Notebook: nanobody candidates against a DUF3558 domain-containing protein

The target is a DUF3558 domain-containing protein from Streptomyces.

Target sequence, numbered from its first residue: MFRLKAASRAAVWLAAACVVASCSSSSDGKSLDISGVSCADLLTRTELAGYGVVQGGEFPEGPNGPKNEDFSMCGWNSGPNGRYRLMVALDRTERSNSWVGKKDAAEPIRGFRTSGGRRGGGESVTIATGPGTGSVQVWGTTRKPIRSVAQRVLANLLSRSEDR

Starting nanobody, the first reference, numbered sequentially along the chain: QVQLAETGGGLVQPGGARTLSCAASESFLRYVLMGWYRQAPGKPRELVAEILGNPPPNYGDSLKGRFTISRDNAANTVNLQMNNLAPEDTALYYCNAFVWKFGDFEDYWGQGTQVTVSS

Folding the sequences together gives this model.
């Protein structure tokens, strides 16, 4: 398995003969840079509407406090009388990446380690974005299973990474 | 460790009003989901209201229009204004906070405050 980015912090790395392109069957060595990701990069308006959530976005600065460079939160719901809600947390710390899968490990998504289960009345899926990066957690209740939403988020982030 | 303390319960006449308050021990709660739940004897706990930092508040189906949730980030409190109370609103009301920690969300509950609407 080869990495998209060199794991500059990797101690000992058994580099198999596989060169180049990501091999998607394993999460080891893959990294996806989330340092510049915003809520608009996670899901389009069309995708959000398909999940049954219509309003929200990035938590603003001001009375709710300034953005943290290591952490940002996005949230959407179906409106005052609706039942759907979705949150996506971006945690850009190595600690968050290393914790994914230590509890409630789930099937990888596109070779990235995940964890999941029910949390606070919703479904949760967390994706480790790789050594030296962080994690993305998708939580809520939507028209689609949260794992489907997490798969879409990861696909969008991977597509964004290719364009950069 | 987040601790939640509910206040404002008590006995209320039908048609009356009451404000419940939930104080949180830590000021970082502005990045969390907070809410009120209630449980009548022999019934499951049900959502009354929930509030996030951005989208409008969300309410339980049977409670629309009578209850209003608000958040005071400076005081670290979440309040529930209840109007036009009826005997079916009699329940133990719990504050809930859903807090981001270490790459996961954690669930915190208060001890509850009793609201009793006389019949």
């Amino acid at each position: 398995m080869f990495r998209l980015k060199a794991a500059s912090r990797a101690a000992v790395w058994l580099a198999a003969a596989c060169v180049v392109a990501s091999c998607s069957s394993s999460s080891d060595g893959k990294s996806l840079d989330i340092s510049g990701v915003s809520c608009a990069d996670l899901l389009t308006r069309t995708e959000l509407a398909g999940y049954g959530v219509v309003q929200g976005g990035e938590f603003p600065e001001g009375p709710n406090g300034p953005k943290n460079e290591d952490f940002s939160m996005c949230g959407w719901n179906s409106g005052p009388n609706g039942r759907y809600r979705l949150m996506v947390a971006l945690d850009r710390t190595e600690r968050s990446n290393s914790w994914v899968g230590k509890k409630d490990a789930a099937e990888p998504i596109r070779g990235f380690r995940t964890s999941g289960g029910r949390r606070g009345g919703g479904e949760s899926v967390t994706i480790a974005t790789g050594p030296g990066t962080g994690s993305v957690q998708v939580w809520g209740t939507t028209r689609k299973p949260i794992r489907s939403v997490a798969q879409r988020v990861l696909a969008n982030l991977l597509s964004r990474s290719e364009d950069r | 460790q987040v601790q939640l303390a509910e206040t404002g319960g008590g006995l209320v006449q039908p048609g009356g009003a009451r404000t419940l308050s939930c104080a949180a021990s830590e000021s970082f709660l502005r990045y969390v989901l907070m809410g009120w739940y209630r449980q009548a004897p022999g019934k499951p706990r049900e959502l009354v209201a929930e509030i996030l930092g951005n989208p409008p508040p969300n309410y339980g189906d049977s409670l629309k229009g009578r209850f209003t949730i608000s958040r005071d980030n400076a005081a670290n409190t979440v309040n529930l204004q209840m109007n036009n109370l009826a005997p079916e609103d009699t329940a133990l009301y719990y504050c809930n906070a859903f807090v981001w920690k270490f790459g996961d969300f954690e669930d915190y509950w208060g001890q509850g405050t009793q609201v009793t609407v006389s019949s």

All structures and binding outcomes here are computed by a structure prediction model; none has been measured in an assay.

1. For the F98M + D107I candidate, predicted affinity for the target stays level with the reference, which is kept. Both positions are in CDR3. In the reference, the binder's Phe98 lies against the target's Met87, Arg119, Gly120 and Trp139, while Asp107 only grazes Gly120. Met98 keeps just the Trp139 contact, and Ile107 now rests firmly against Gly120. One contact area shrinks as the other grows, and a plausible reading is that a flexible nonpolar Met still suits the Trp139 surface well enough.

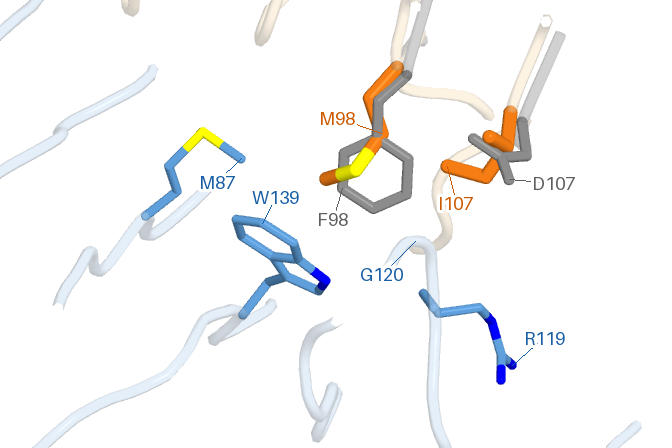
Close-up of F98M + D107I, with the old side chains in gray, the new ones in orange and the target's Met87, Arg119, Gly120 and Trp139 in blue. Here and below, any dashes link polar atoms that lie close in one sampled model; some don't hold up in repeat predictions, and the text doesn't count them.

2. Next is the binder carrying E50R + D104Y, which falls far short of the reference in predicted binding; the reference stays. Glu50, in CDR2, forms a salt bridge with the target's Arg85. Asp104, in CDR3, forms another with Arg119, lies against that residue and hydrogen-bonds to Gln137. Neither Arg50 nor Tyr104 settles into a position the model is sure of. The likely problem is charge: both mutations remove a negative side chain that faced a target arginine, and Arg50 puts a positive one in its place.

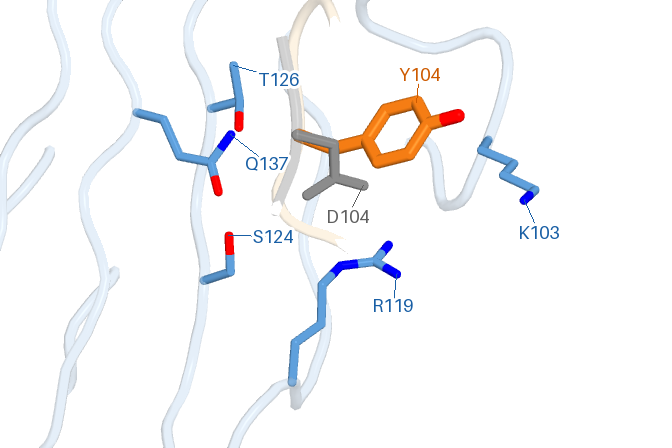
Close-up of D104Y, with the target's Lys103, Arg119, Ser124, Thr126 and Gln137 drawn.

3. Status of N54G + D104I: predicted affinity is lower than the reference's, so the reference is not replaced. Asn54, in CDR2, touches the target's Gly56, Phe59 and Pro60, and its side chain hydrogen-bonds to the backbone of Glu58. Gly54 has no side chain to do this and only brushes Phe59. At position 104, Ile gives up the salt bridge with Arg119 and the hydrogen bond to Gln137, leaving faint contact with Trp99, Arg119 and Gln137. Phe105 gains contact with Ala89 and a backbone hydrogen bond to Arg119, without making up the difference. The loss of polar and charged partners probably contributes, though the two mutations cannot be separated.

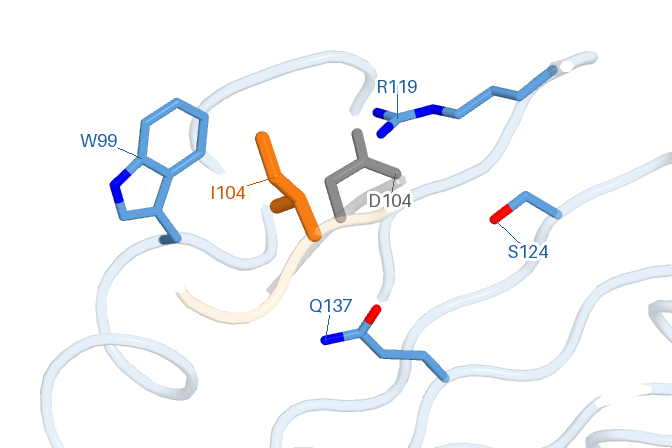
Close-up of D104I, with the target's Trp99, Arg119, Ser124 and Gln137 drawn.

4. The pair Y31F + G53T is evaluated next, and it is predicted to hurt binding; the reference carries on. Tyr31, in CDR1, makes only light contact with the target's Pro66, Phe71 and Met73. Gly53, in CDR2, lightly meets Phe59 and Pro60. The model places neither Phe31 nor Thr53 with confidence. Since the original contacts were slight, they do not explain the drop.

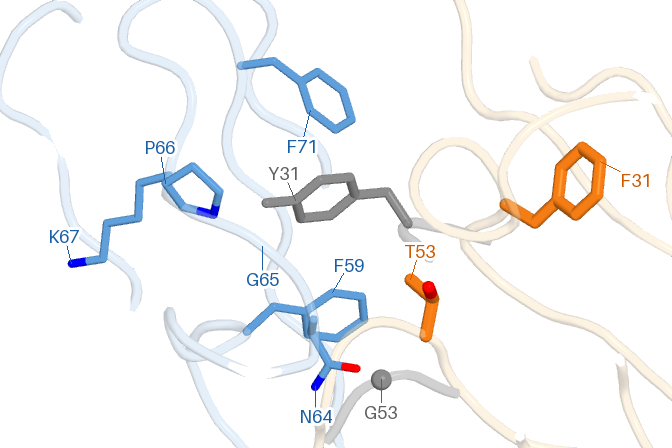
Close-up of Y31F + G53T, the variant laid onto the earlier design's pose, with the target's Phe59, Asn64, Gly65, Pro66, Lys67 and Phe71 drawn.

5. With G53F + F98L in place, binding to the target is predicted to be stronger than for the reference, and this candidate becomes the new reference. In CDR2, Gly53 only skimmed Phe59 and Pro60; Phe53 lies against Phe59, Gly62 and Pro63. In CDR3, Leu98 keeps Phe98's contacts with Arg119 and Trp139 but drops Met87 and Gly120. Elsewhere, the binder's Tyr37 gains a hydrogen bond to Arg85 and contact with Gly121, while Asp104 shifts its packing from Arg119 to Trp99. Phe53 probably helps by offering a broad nonpolar surface where Gly had none, but the pair was tested together, so neither mutation can be credited alone.

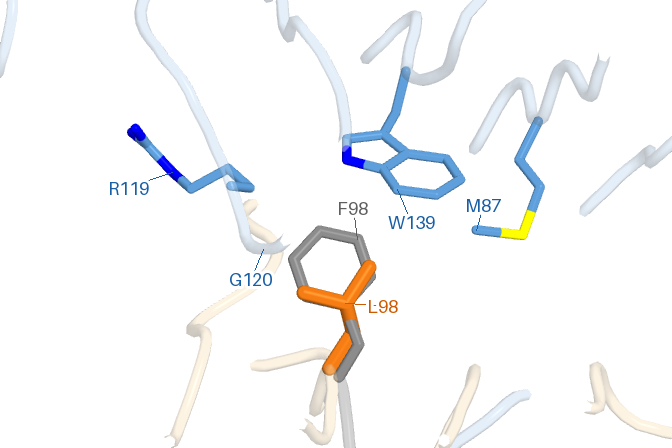
Close-up of F98L, with the target's Met87, Arg119, Gly120 and Trp139 drawn.

6. For the W100Y candidate, predicted affinity for the target rises above the reference, and the mutation is carried forward. Trp100, in CDR3, sits against the target's Ala89, Asp91 and Gln137, with a backbone hydrogen bond to Asn64. Tyr100 instead meets Phe71, Met73, Ala89 and Asp91, and hydrogen-bonds to Asp91. Phe53 loses its contact with Pro63. This is a single mutation, so the gain belongs to it. Tyr plausibly suits this patch because it pairs an aromatic ring, for the nonpolar residues, with a hydroxyl group that can engage the acidic Asp91.

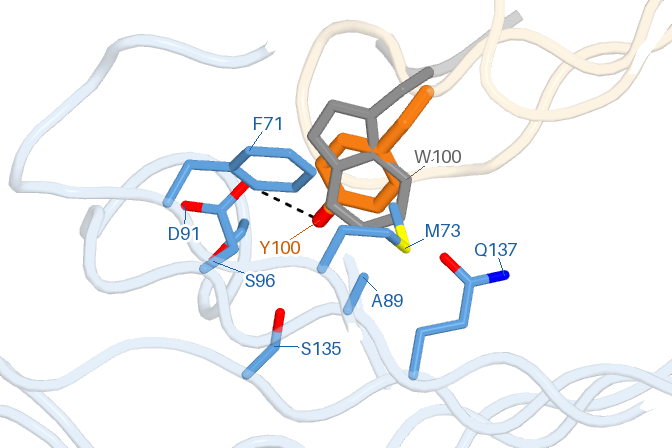
Close-up of W100Y, with the target's Phe71, Met73, Ala89, Asp91, Ser96, Ser135 and Gln137 drawn.

7. The next binder carries F53V + D104I, and it is predicted to bind far less well than the reference, which remains. Val53 still reaches the target's Pro60, as Phe53 did. The larger change is in CDR3. Asp104 had salt bridges with Lys103 and Arg119, a hydrogen bond to Gln137 and contact with Trp99; Ile104 only brushes Arg119 and Gln137. Gly103 also loses its backbone hydrogen bond to Trp99. An uncharged Ile cannot answer two positive target residues, which probably accounts for part of the loss.

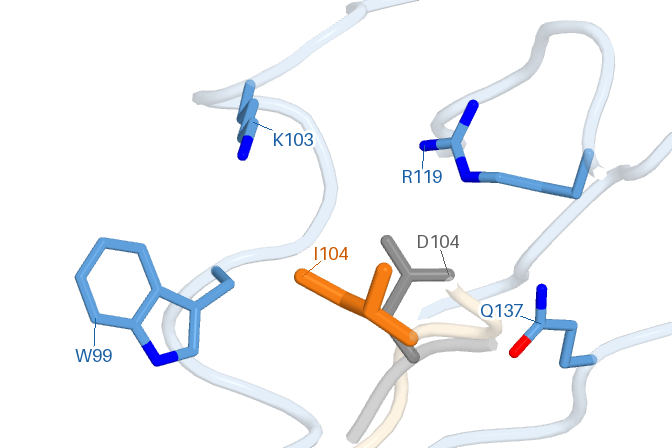
Close-up of D104I, with the target's Trp99, Lys103, Arg119 and Gln137 drawn.

8. Status of N58Y + F105Y: predicted affinity is much reduced against the reference, which is retained. Asn58, in CDR2, makes light contact with several target residues from Asn77 to Tyr84; Tyr58 only grazes Gly82 and Arg85. In CDR3, Tyr105 keeps all of Phe105's packing, against Met73, Met87, Arg119, Gln137 and Trp139. Its backbone hydrogen bond moves from Gln137 to Arg119, and its side chain gains one to Gln137. Gly103 and Asp107 pick up hydrogen bonds too, while Asn54 loses Phe59 and Pro55 loses Gly75 and Trp76. These mixed changes do not explain so large a drop.

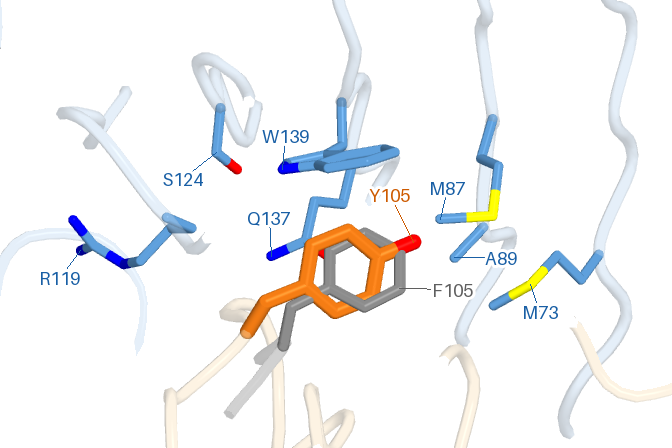
Close-up of F105Y, with the target's Met73, Met87, Ala89, Arg119, Ser124, Gln137 and Trp139 drawn.

9. G103V is evaluated alone, and it is predicted to hurt binding badly; the reference does not change. Gly103, in CDR3, makes a backbone hydrogen bond to the target's Trp99. Val103 loses that bond but rests against Ser96 and Trp99. Nearby, Phe102 gains contact with Trp99, and Asp104 gains contact with Arg119 and a backbone hydrogen bond to Gln137. In CDR2, Asn54 loses Phe59, and Pro55 loses Gly75 and Trp76. The local gains sit oddly with the outcome, and the contacts do not account for its size.

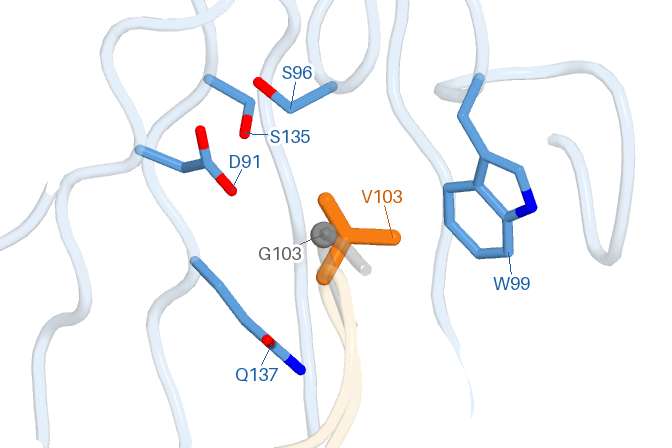
Close-up of G103V, with the target's Asp91, Ser96, Trp99, Ser135 and Gln137 drawn.

10. With D104E in place, binding to the target is predicted to be weaker than for the reference, which stays. Glu104 keeps the salt bridge with Arg119 but loses the one with Lys103, the hydrogen bond to Gln137 and the contact with Trp99. Phe53 gains Gly62, Asn54 loses Phe59, and Gly103 loses its backbone hydrogen bond to Trp99. Asp and Glu carry the same charge and differ in length, so the shorter side chain seems the better fit here.

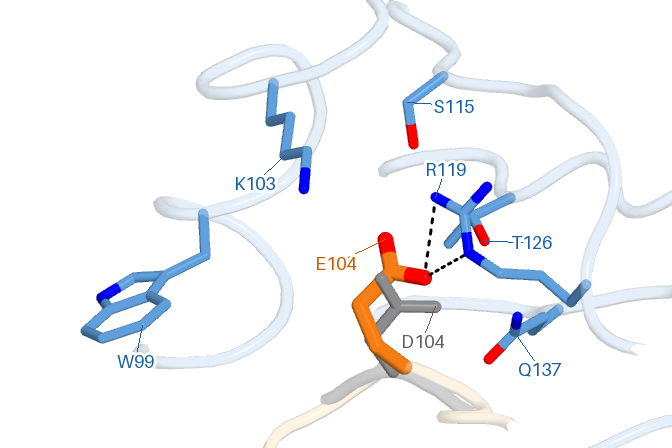
Close-up of D104E, with the target's Trp99, Lys103, Ser115, Arg119, Thr126 and Gln137 drawn.

11. For the F53W + D104L candidate, predicted affinity for the target falls below the reference, which is kept. Trp53 covers slightly more than Phe53, lying against both Phe59 and Pro60. Leu104 keeps only the contact with Trp99, losing both salt bridges and the hydrogen bond to Gln137. Gly103 gains a backbone hydrogen bond to Gln137, while Asn54 loses Phe59, Pro55 loses Gly75 and Leu98 loses Arg119. The missing negative charge at position 104 is a likely contributor, although the effect of Trp53 is not isolated.

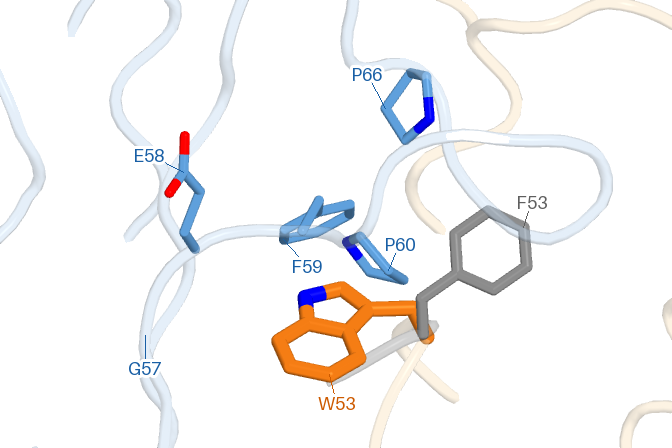
Close-up of F53W, with the target's Gly57, Glu58, Phe59, Pro60 and Pro66 drawn.

12. The next binder carries R30G + N58S + G103V, and it is predicted to outperform the reference, so it takes over that role. Arg30, in CDR1, only grazed Asn64, and Gly30 makes no lasting contact. Ser58 forms a side-chain hydrogen bond to the backbone of Gly79, where Asn58 had only light contacts. Val103 trades the backbone hydrogen bond to Trp99 for packing against Arg95, Ser96 and Trp99. Tyr59 gains a backbone-to-backbone hydrogen bond with Pro80, and Asp104 regains contact with Arg119. Against this, Asp61 loses a salt bridge with Arg83, and Asp104 loses the one with Lys103. Since G103V alone was predicted to be much weaker, its effect seems to depend on its companions; the contacts do not show how.

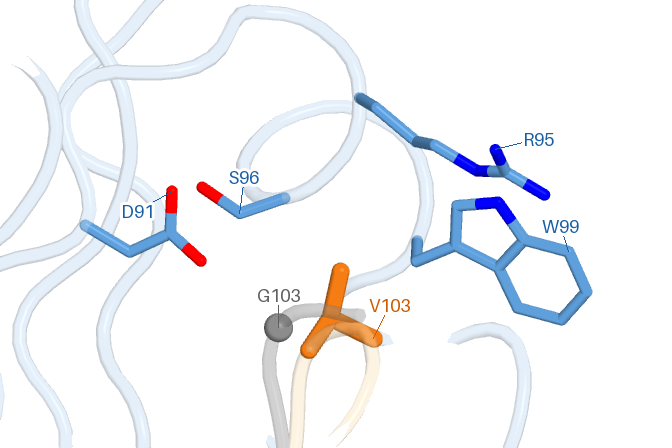
Close-up of G103V, with the target's Asp91, Arg95, Ser96 and Trp99 drawn.

13. Status of P56R: predicted affinity is diminished against the reference, which holds its place. Pro56, in CDR2, rests against the target's Gln55 and makes a backbone hydrogen bond to Asn77. Arg56 keeps no stable contact. Its neighbors suffer too: Asn54 loses its hydrogen bond to the backbone of Glu58, and Pro55 loses Gly56 and Trp76. Phe105 gains Ala89. A long, charged side chain in place of a compact nonpolar one probably finds no partner here.

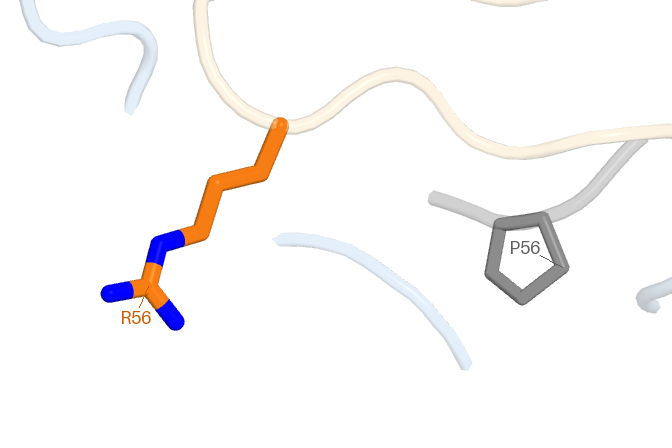
Close-up of P56R, the old binder laid onto the new pose, with no target residue close enough to be drawn.

14. P56R + D104E is evaluated next, and it is predicted to hurt binding severely; the reference is untouched. Arg56 only skims Gln55 and Asn77, and the same contacts of Asn54 and Pro55 disappear as with P56R alone. Glu104 forms salt bridges with both Lys103 and Arg119, yet loses the packing against Arg119 and the hydrogen bond to Gln137. Keeping the charge is evidently not enough, which again hints that the length of Asp matters.

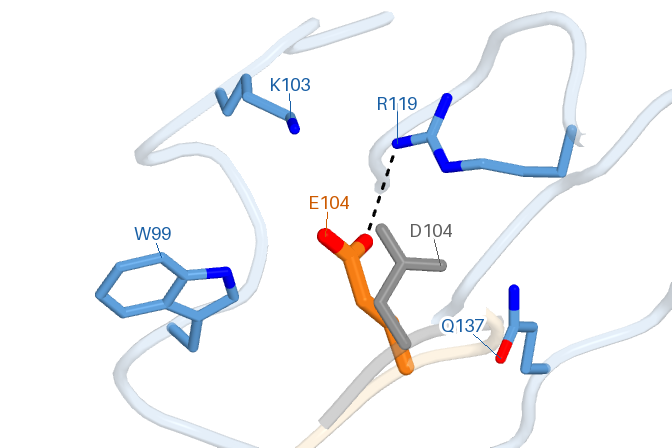
Close-up of D104E, with the target's Trp99, Lys103, Arg119 and Gln137 drawn.

15. With L29Y + E50G + F102L in place, binding to the target is predicted to be weaker than for the reference, which stands. Tyr29, in CDR1, gains a backbone-to-backbone hydrogen bond with Asn64, where Leu29 only grazed Asn64 and Gly65. Position 50 has faint contact with Arg85 both before and after. In CDR3, Phe102 lies against Trp99, but Leu102 only brushes Asp91 and Arg95. Tyr37, Leu47 and Asp107 gain contacts, while Asn54 loses the Glu58 backbone and Pro55 loses Trp76 and Asn77. Leu has no aromatic ring to offer Trp99, a possible part of the loss, but the three mutations are not separated.

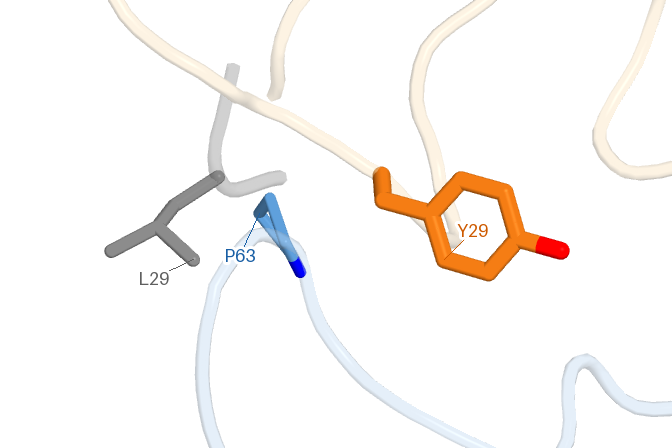
Close-up of L29Y, the old binder laid onto the new pose, with the target's Pro63 drawn.

The best design overall is the candidate from paragraph 12, carrying R30G, G53F, N58S, F98L, W100Y and G103V. Its predicted binding is far stronger than the starting nanobody's.

Final binder sequence: QVQLAETGGGLVQPGGARTLSCAASESFLGYVLMGWYRQAPGKPRELVAEILFNPPPSYGDSLKGRFTISRDNAANTVNLQMNNLAPEDTALYYCNALVYKFVDFEDYWGQGTQVTVSS

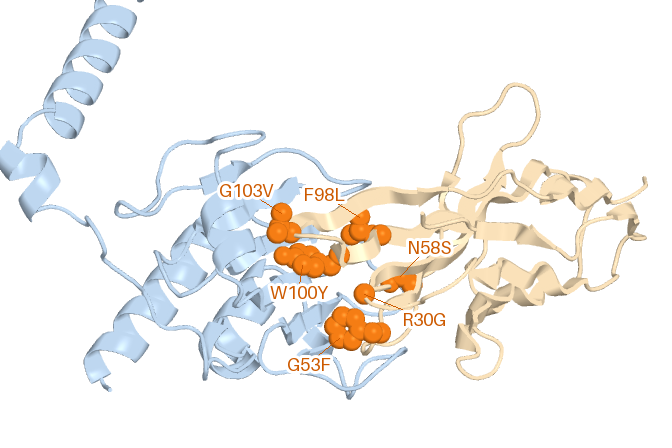
The whole final complex, with the target in pale blue, the binder in pale orange and the side chains that differ from the start as orange spheres.

What the predictions favor for this target is a CDR3 that combines nonpolar bulk with one well-placed negative charge. Position 104 is the clearest case. Asp faces Arg119 and Gln137, and every replacement lowers the predicted outcome. Glu does so even alone; Tyr, Ile and Leu were tried only alongside other mutations. Position 100 favors Tyr over Trp, a result isolated by a single mutation, beside Phe71, Met73, Ala89 and Asp91.

Other CDR3 lessons are softer. Position 98 accepts nonpolar side chains near Trp139, with Leu part of an improvement and Met part of a tie. Phe is the safer choice at 102, against Trp99, and at 105, among Met73, Met87 and Trp139, though their replacements were never tested alone. Val103 belongs to the best design but is predicted to be harmful without its companions, so it should not be moved alone into another background.

In CDR2, the predictions favor keeping Pro56, since Arg alone weakens the result. Phe53 suits the nonpolar patch at Phe59 and Pro60, and Asn54 can reach the backbone of Glu58, but neither is isolated. At position 58, small, polar Ser appears in the best design, while bulky Tyr appears in a much weaker pair.

The things to avoid are losing the negative charge at 104, lengthening that side chain, and placing Arg at 56. Arg at 50, near the target's Arg85, is also a doubtful choice, though it was tried only together with a change at 104.